# A Minibinder Against a Xanthomonas HAD Hydrolase-Like Protein

The starting design was a 75-residue minibinder that lay against its target, a HAD hydrolase-like protein from Xanthomonas, by way of one strand and one helix.

Target sequence: MRHYDLVIFDFDGTLADSFPWFLATINGVADEFGFHRFDVARLDEIRSLSARELMARSGLRWWRVPAVAQRMRTLMSAQIERIALFDGVAELLAQLAQAGVQLALVTSNSHANVARVLGPALLAQFRDVRCGAAVLGKRRKLRASLRACCVPAARALCVGDE

Starting design: MKVDGVEVEPIYEDGKPKASRVRLPGNLSFTIPNTEVDFPDKKTIRVKTPDGVYEEKIDKENPVLSFLKILLKIQ

This is the structural model for those sequences.
């Protein structure tokens, strides 16, 4: 018997190797919006921080988070060719789907960005795709994905932060 | 318990093993019920489930791949 019926993935940093792009981009946005720059020489430390911890370190006020997220999504779209899946991820996702495991995605990123990085064949393997989720509040979208896939929480794995 | 940025935390209920929390680099984590996880060597993660023991190599450059391979084996 299968240990789980559904895996719900985050996108950035989970399926997509977007962190090098983030490091190259975030300090320009910090200057634009007036929050503290990140020290890119400490990339291992920055990589280990949650979105909440990053905001706390930077001084970014919560009410500005939606605008910053939108700016980052727009910048990513303009540079989308620099974003790739982690090596081997596409093949293993296909194998999970072939084994009968449902795939879902819940992400703060835009559908356009996700679709370009995954491509149409791999995107079609996802039972449920929810984009534009709030950076600080994915819980509602996760519950919606469980309902859409008809899978109880006890039979689902969530992969990502928290 | 930690090897090459992969952290494992056993979870107990009433002193009995209940689950294992696995934390990968990049702030990725998941909790696998009814498992015990350890590291037989520096390059290998071992997951013990009621229906078998599964091993997979840890890929430092692609920890998400290591996670997905474990999922495939225990599915």
């Amino acid at each position: 018997m299968r240990h789980y019926d559904l895996v719900i993935f985050d996108f950035d940093g989970t399926l997509a190797d977007s962190f090098p792009w983030f490091l190259a981009t975030i300090n320009g946005v910090a200057d634009e919006f007036g929050f503290h720059r990140f020290d890119v020489a400490r990339l291992d430390e920055i990589r280990s921080l949650s979105a909440r911890e990053l905001m706390a370190r930077s001084g970014l006020r919560w009410w500005r988070v939606p605008a910053v997220a939108q700016r980052m999504r727009t910048l990513m779209s303009a540079q989308i060719e620099r974003i790739a899946l982690f090596d081997g991820v596409a093949e293993l996702l296909a194998q999970l789907a072939q084994a009968g495991v449902q795939l879902a995605l819940v992400t703060s990123n835009s559908h356009a960005n996700v679709a370009r990085v995954l491509g149409p064949a791999l995107l079609a393997q996802f039972r449920d795709v929810r984009c534009g989720a709030a950076v600080l509040g994915k819980r509602r979208k996760l519950r919606a994905s469980l309902r859409a896939c008809c899978v109880p929480a006890a039979r689902a794995l969530c992969v990502g932060d928290e | 318990m930690k090897v090459d940025g992969v952290e494992v935390e056993p979870i107990y209920e009433d002193g009995k093993p209940k689950a294992s929390r696995v934390r990968l680099p990049g702030n990725l984590s998941f909790t696998i019920p009814n498992t015990e996880v350890d590291f037989p060597d520096k390059k290998t993660i071992r997951v013990k489930t009621p229906d078998g023991v599964y091993e997979e190599k840890i890929d430092k450059e692609n920890p998400v791949l290591s996670f997905l391979k474990i999922l495939l084996k225990i599915q």

In the binder's strand, S29 paired its backbone with target G160, while L28 rested on target T14, V159 and G160. The binder's helix laid L65, L68, L71 and L72 across a largely nonpolar surface that included target V7, F9, V89, L92 and L96. All structures and effects on binding described here were computed, not measured.

## 1. F67→M

The F67→M replacement was predicted to be neutral for binding. The binder's phenylalanine had touched target V159, whereas methionine found no steady partner, and binder I74 picked up target H3. The aromatic contact seemed dispensable, and the starting design remained the current lead.

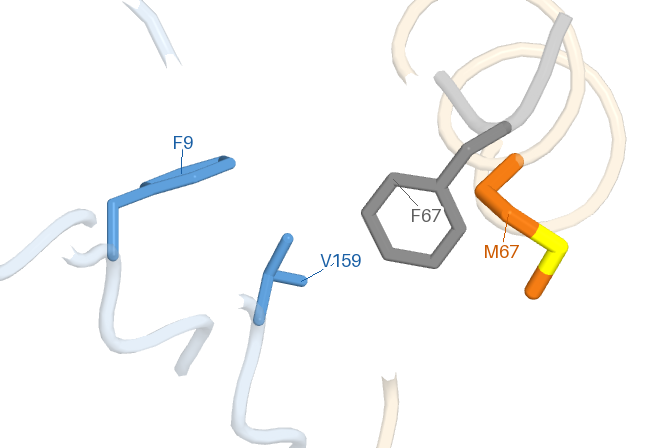
F67→M near target F9 and V159, with the old side chain gray, the new one orange and target residues blue. Only one of the repeated predictions is pictured each time, with dashes for its possible hydrogen bonds; a bond that most other predictions lack is treated as absent in the text.

## 2. N62→M and L71→W

Modeled together, N62→M and L71→W appeared to impair binding. Binder N62 had hydrogen-bonded to the backbone of target D87, and L71 had nestled against target Y4, V7 and L157. The mutant could not be placed reliably, so the lost hydrogen bond and the tryptophan's bulk were only possible causes.

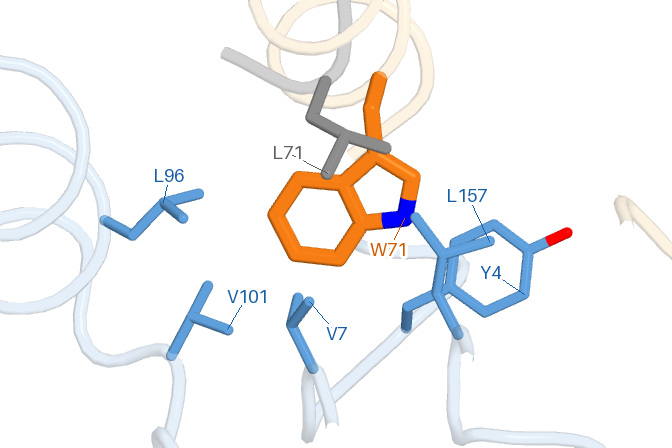
L71→W with target Y4, V7, L96, V101 and L157.

## 3. V64→L

With V64→L, predicted affinity improved greatly. Valine had rested on target T14 and F86; the longer leucine met target V159 instead. Binder L65 gained target V89, and the binder's tail reached target R2 and H3, while N62 and F67 lost their contacts. Leucine may have seated the helix better on this nonpolar surface. The mutant became the current lead.

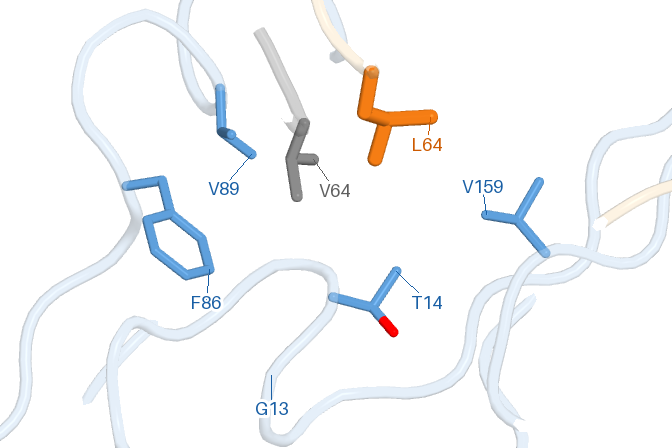
V64→L with target G13, T14, F86, V89 and V159.

## 4. G26→D and I32→M

The G26→D and I32→M replacements were predicted to help binding. Glycine had only grazed target R47, but aspartate formed a salt bridge with it. Methionine kept isoleucine's contact with target L157, though not with Y4. The charge pairing was a plausible contributor, but neither replacement was tested alone. Both entered the current lead.

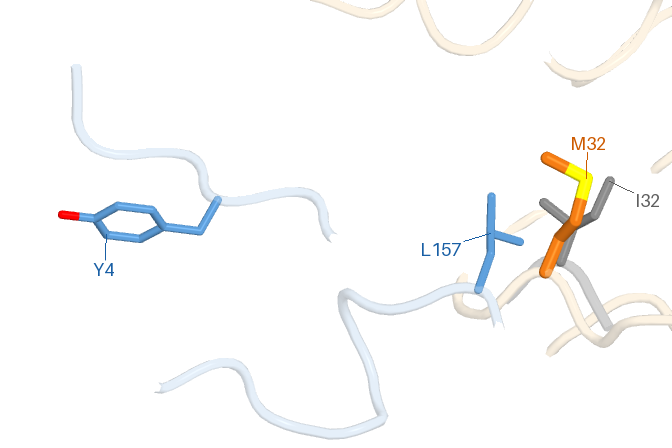
I32→M with target Y4 and L157.

## 5. L28→Q and I74→V

The next mutant, carrying L28→Q and I74→V, appeared in the model to bind less well. Glutamine hydrogen-bonded to target T14 and the G13 backbone but gave up leucine's packing on target V159 and G160. Valine touched target H3, where isoleucine had lacked a steady partner. The new polar bonds may not have repaid the lost nonpolar cover, and the current lead stood.

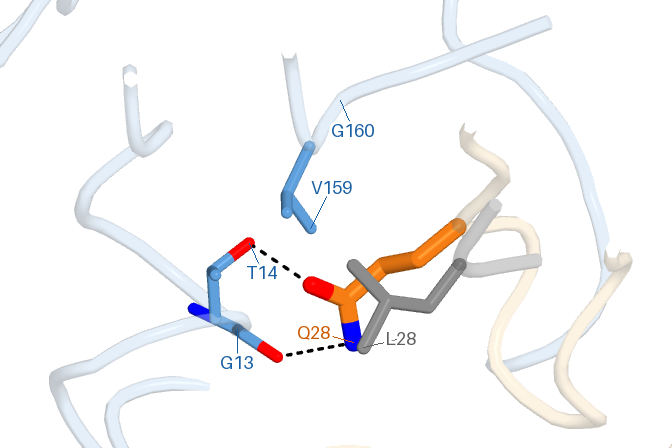
L28→Q with target G13, T14, V159 and G160.

## 6. T35→A and I74→M

For T35→A with I74→M, predicted affinity was improved. Neither original residue had held a steady contact. Methionine now lay against target Y4, which alanine only brushed, and binder Q75 gained a hydrogen bond to target R2. A flexible, sulfur-containing side chain suits an aromatic ring, although the credit could not be divided. This mutant became the current lead.

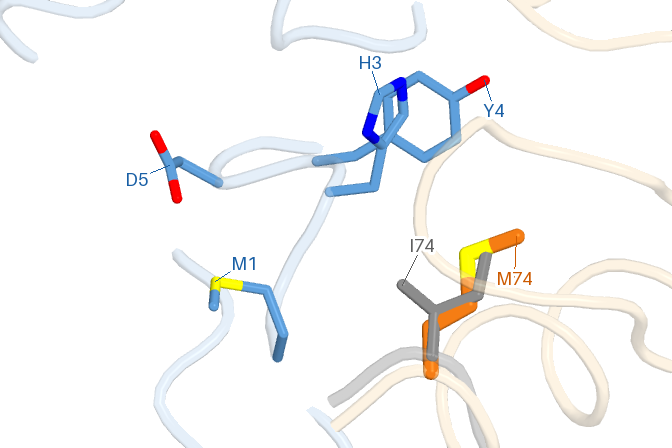
I74→M with target M1, H3, Y4 and D5.

## 7. M32→E and L72→R

The M32→E and L72→R replacements were predicted to hurt binding severely. In the current lead, M32 lay on target Y4 and L157, and L72 on target Q95 and L96. The mutant had no dependable binding geometry. Burying charges at these largely nonpolar sites would probably be costly, but either replacement could have been responsible.

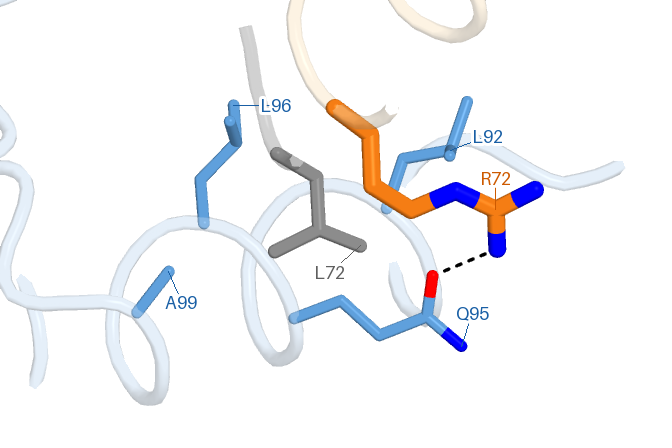
L72→R with target L92, Q95, L96 and A99.

## 8. L28→R and M32→A

When L28→R and M32→A were modeled, binding appeared greatly impaired. Arginine formed a salt bridge with target D10 and hydrogen bonds to target T14 and the D12 backbone, abandoning leucine's packing. Alanine scarcely reached target Y4 and L157, and binder D26 lost its salt bridge. As in mutant 5, polar gains seemed a poor exchange for nonpolar contact along the strand.

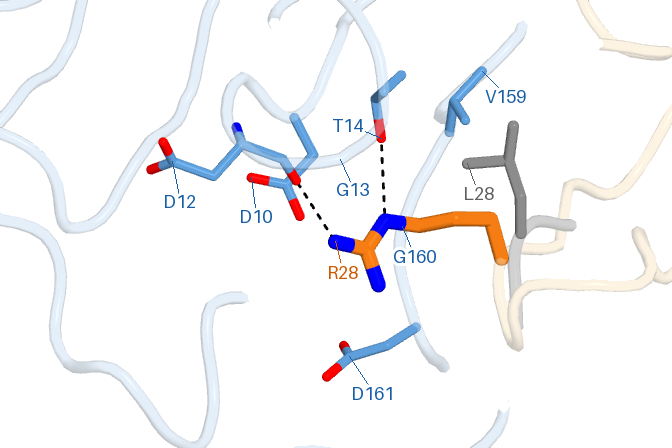
L28→R with target D10, D12, G13, T14, V159, G160 and D161.

## 9. D26→S and N34→H

With D26→S and N34→H, predicted affinity was essentially unaltered. Serine still touched target R47 without a salt bridge. Histidine settled on target H3, which asparagine had only skimmed, while binder T49 and D51 lost hold of it. Either the salt bridge mattered little or histidine compensated. Neither replacement was kept.

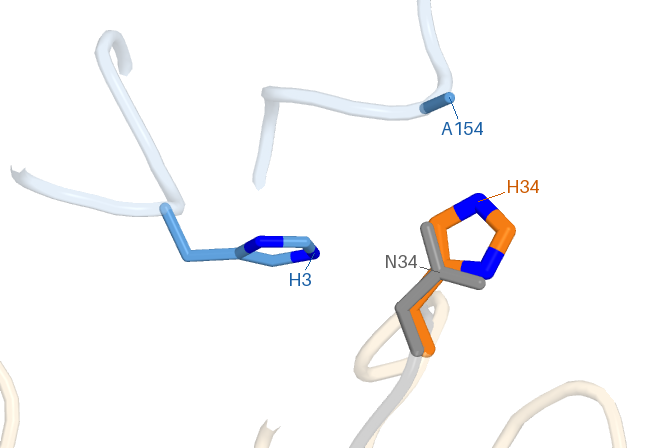
N34→H with target H3 and A154.

## 10. L71→I

The L71→I replacement was computed to be neutral for binding. Isoleucine retained leucine's contact with target L96 and traded target Y4 for L157. The site apparently accepted either shape of a medium aliphatic side chain, and the current lead kept leucine.

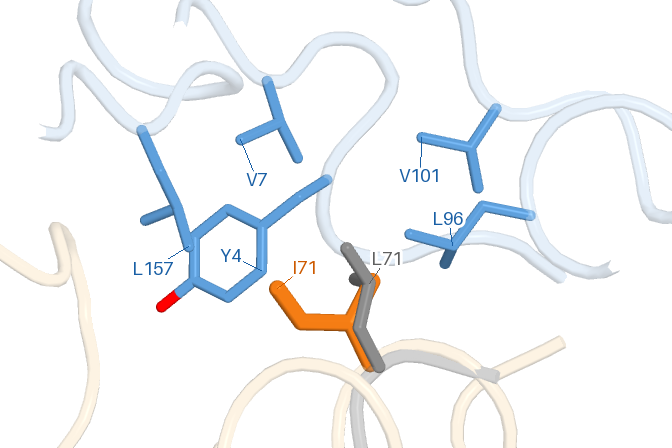
L71→I with target Y4, V7, L96, V101 and L157.

## 11. K69→W and Q75→A

In the model, K69→W with Q75→A appeared to leave binding unaffected. Tryptophan leaned on target L92, as lysine had. Alanine lost glutamine's hydrogen bond to target R2 and most of its reach toward target A99 and V101. Unless the effects canceled, both positions were forgiving. The current lead was retained.

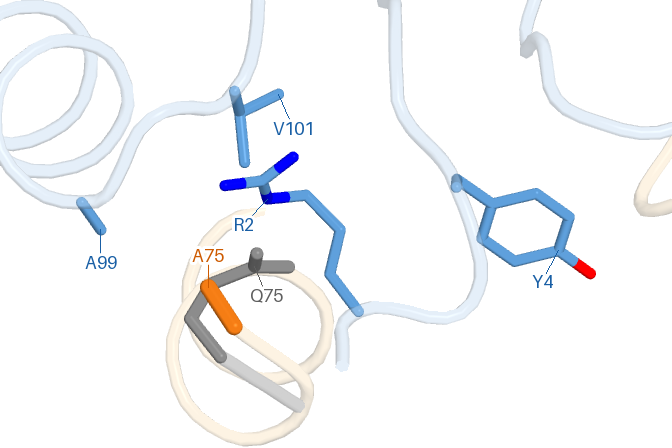
Q75→A with target R2, Y4, A99 and V101.

## 12. D51→Y and L65→S

For D51→Y with L65→S, predicted affinity was badly compromised. Tyrosine replaced aspartate's hydrogen bond to target H3 with packing. Leucine had covered target G88, V89 and L92, but the small, polar serine hardly reached L92. Binder L28 and L71 also lost target V159 and L96, respectively. Uncovering the nonpolar patch was a likely cause, though it was not isolated.

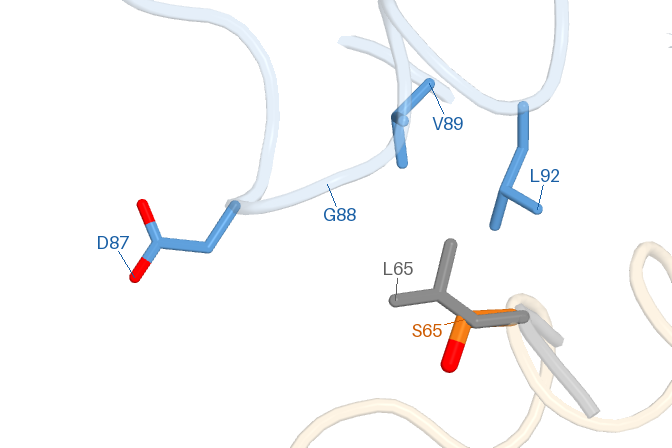
L65→S with target D87, G88, V89 and L92.

## 13. D26→E and L65→M

The D26→E and L65→M replacements were predicted to be neutral. Glutamate preserved the salt bridge to target R47, and methionine covered target G88, V89 and L92 just as leucine had. Conserving the chemistry seemed sufficient at both sites, and the current lead stayed.

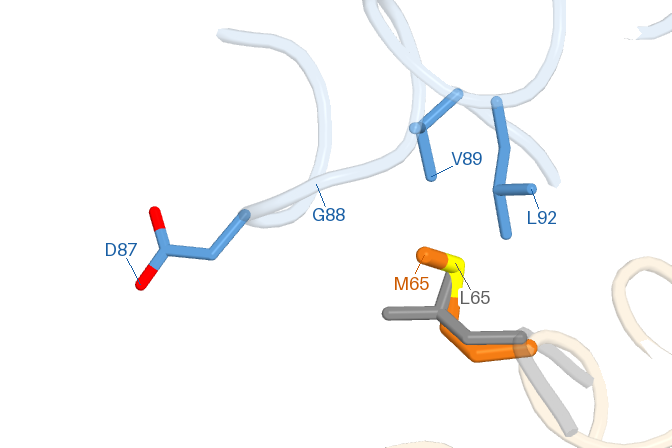
L65→M with target D87, G88, V89 and L92.

## 14. N34→Y and T49→Q

Modeled as a pair, N34→Y and T49→Q seemed to leave binding much as it was. Tyrosine firmed up asparagine's glancing contact with target A154. Glutamine hydrogen-bonded to target Y4, whereas threonine had touched target H3. Binder R21 lost its salt bridge to target E162. These exchanges may have balanced, and the mutant was not adopted.

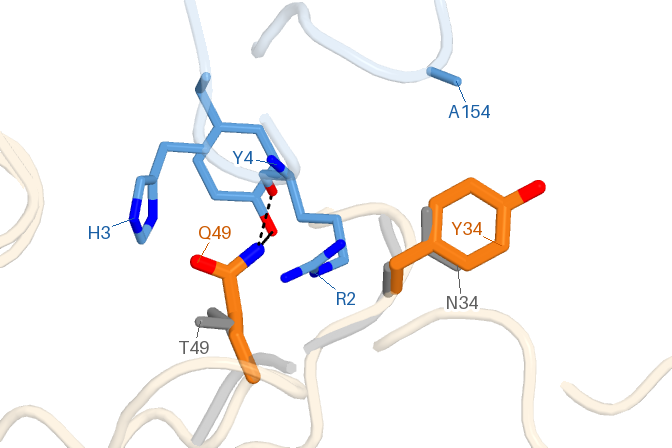
T49→Q and N34→Y with target R2, H3, Y4 and A154.

## 15. F30→V and P50→E

With F30→V and P50→E, predicted affinity was compromised. Valine still touched target V159, but glutamate largely gave up proline's contact with target H3. Binder L28 slipped off target V159 and R21 lost target E162, although T31 gained a backbone bond to target C158. Thinner cover over V159 or a looser binder loop might have explained the decline.

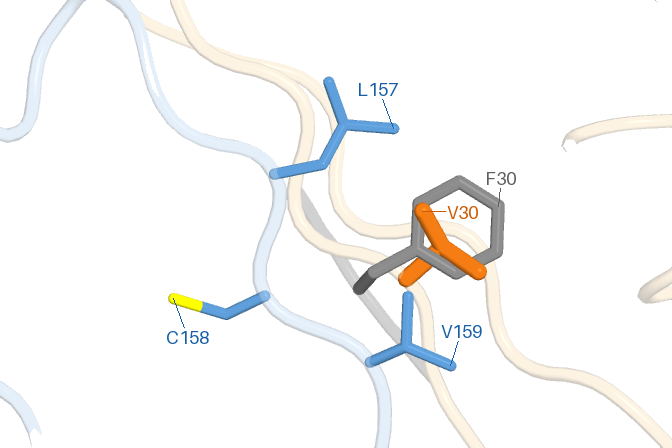
F30→V with target L157, C158 and V159.

## 16. T49→I and L65→P

The T49→I and L65→P replacements were predicted to hurt binding greatly. Isoleucine left threonine's partner, target H3, and only grazed target Y4. Proline kept leucine's contacts with target V89 and L92 but not G88. Despite new backbone hydrogen bonds along the binder's strand, L28 and L64 both lost target V159. Proline, which lacks a backbone amide hydrogen, may have distorted the helix.

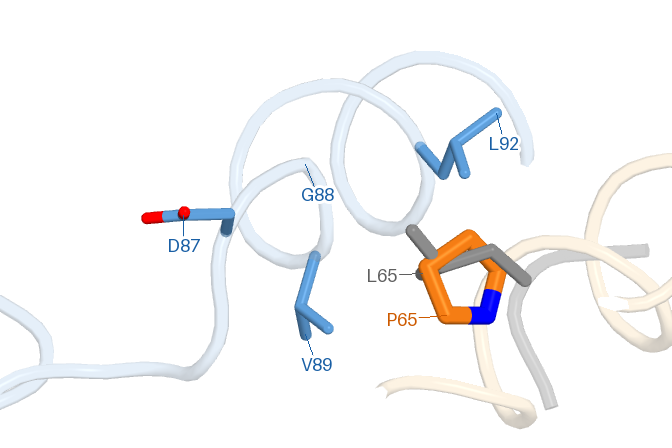
L65→P with target D87, G88, V89 and L92.

## The final design and what the target favored

Mutant 6 was the best overall, carrying G26→D, I32→M, T35→A, V64→L and I74→M. Its interface was modeled with confidence, and its predicted binding far exceeded that of the starting design.

Final design: MKVDGVEVEPIYEDGKPKASRVRLPDNLSFTMPNAEVDFPDKKTIRVKTPDGVYEEKIDKENPLLSFLKILLKMQ

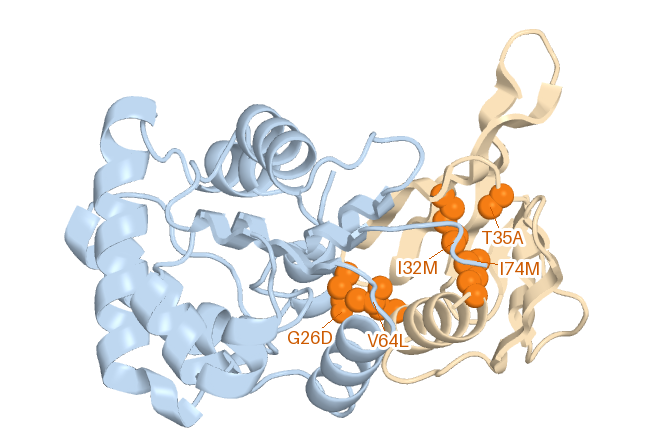
The final complex, with the target pale blue, the binder pale orange and side chains that differ from the start as orange spheres.

The predictions favored a continuous nonpolar face beside the backbone pairing of binder S29 with target G160. Binder L28, F30 and L64 covered target V159, and leucine at 64 was the only gain traced to a single replacement. Binder L65, L68, L71 and L72 covered the surface around target F9, V89, L92 and L96, with methionine tolerated at 65 and isoleucine at 71. Methionines at binder positions 32 and 74 lay against target Y4. At the rim, an acidic residue at binder position 26 paired with target R47 but did not appear essential, and positions 34, 69 and 75 seemed permissive.

The predictions disfavored mutants with polar or charged residues at binder positions 28, 32, 65 or 72, smaller side chains at 30 or 32, tryptophan at 71, or proline at 65. Each was tested alongside another replacement, so individual blame remained uncertain. Overall, they favored preserving nonpolar packing over trading it for extra hydrogen bonds or salt bridges.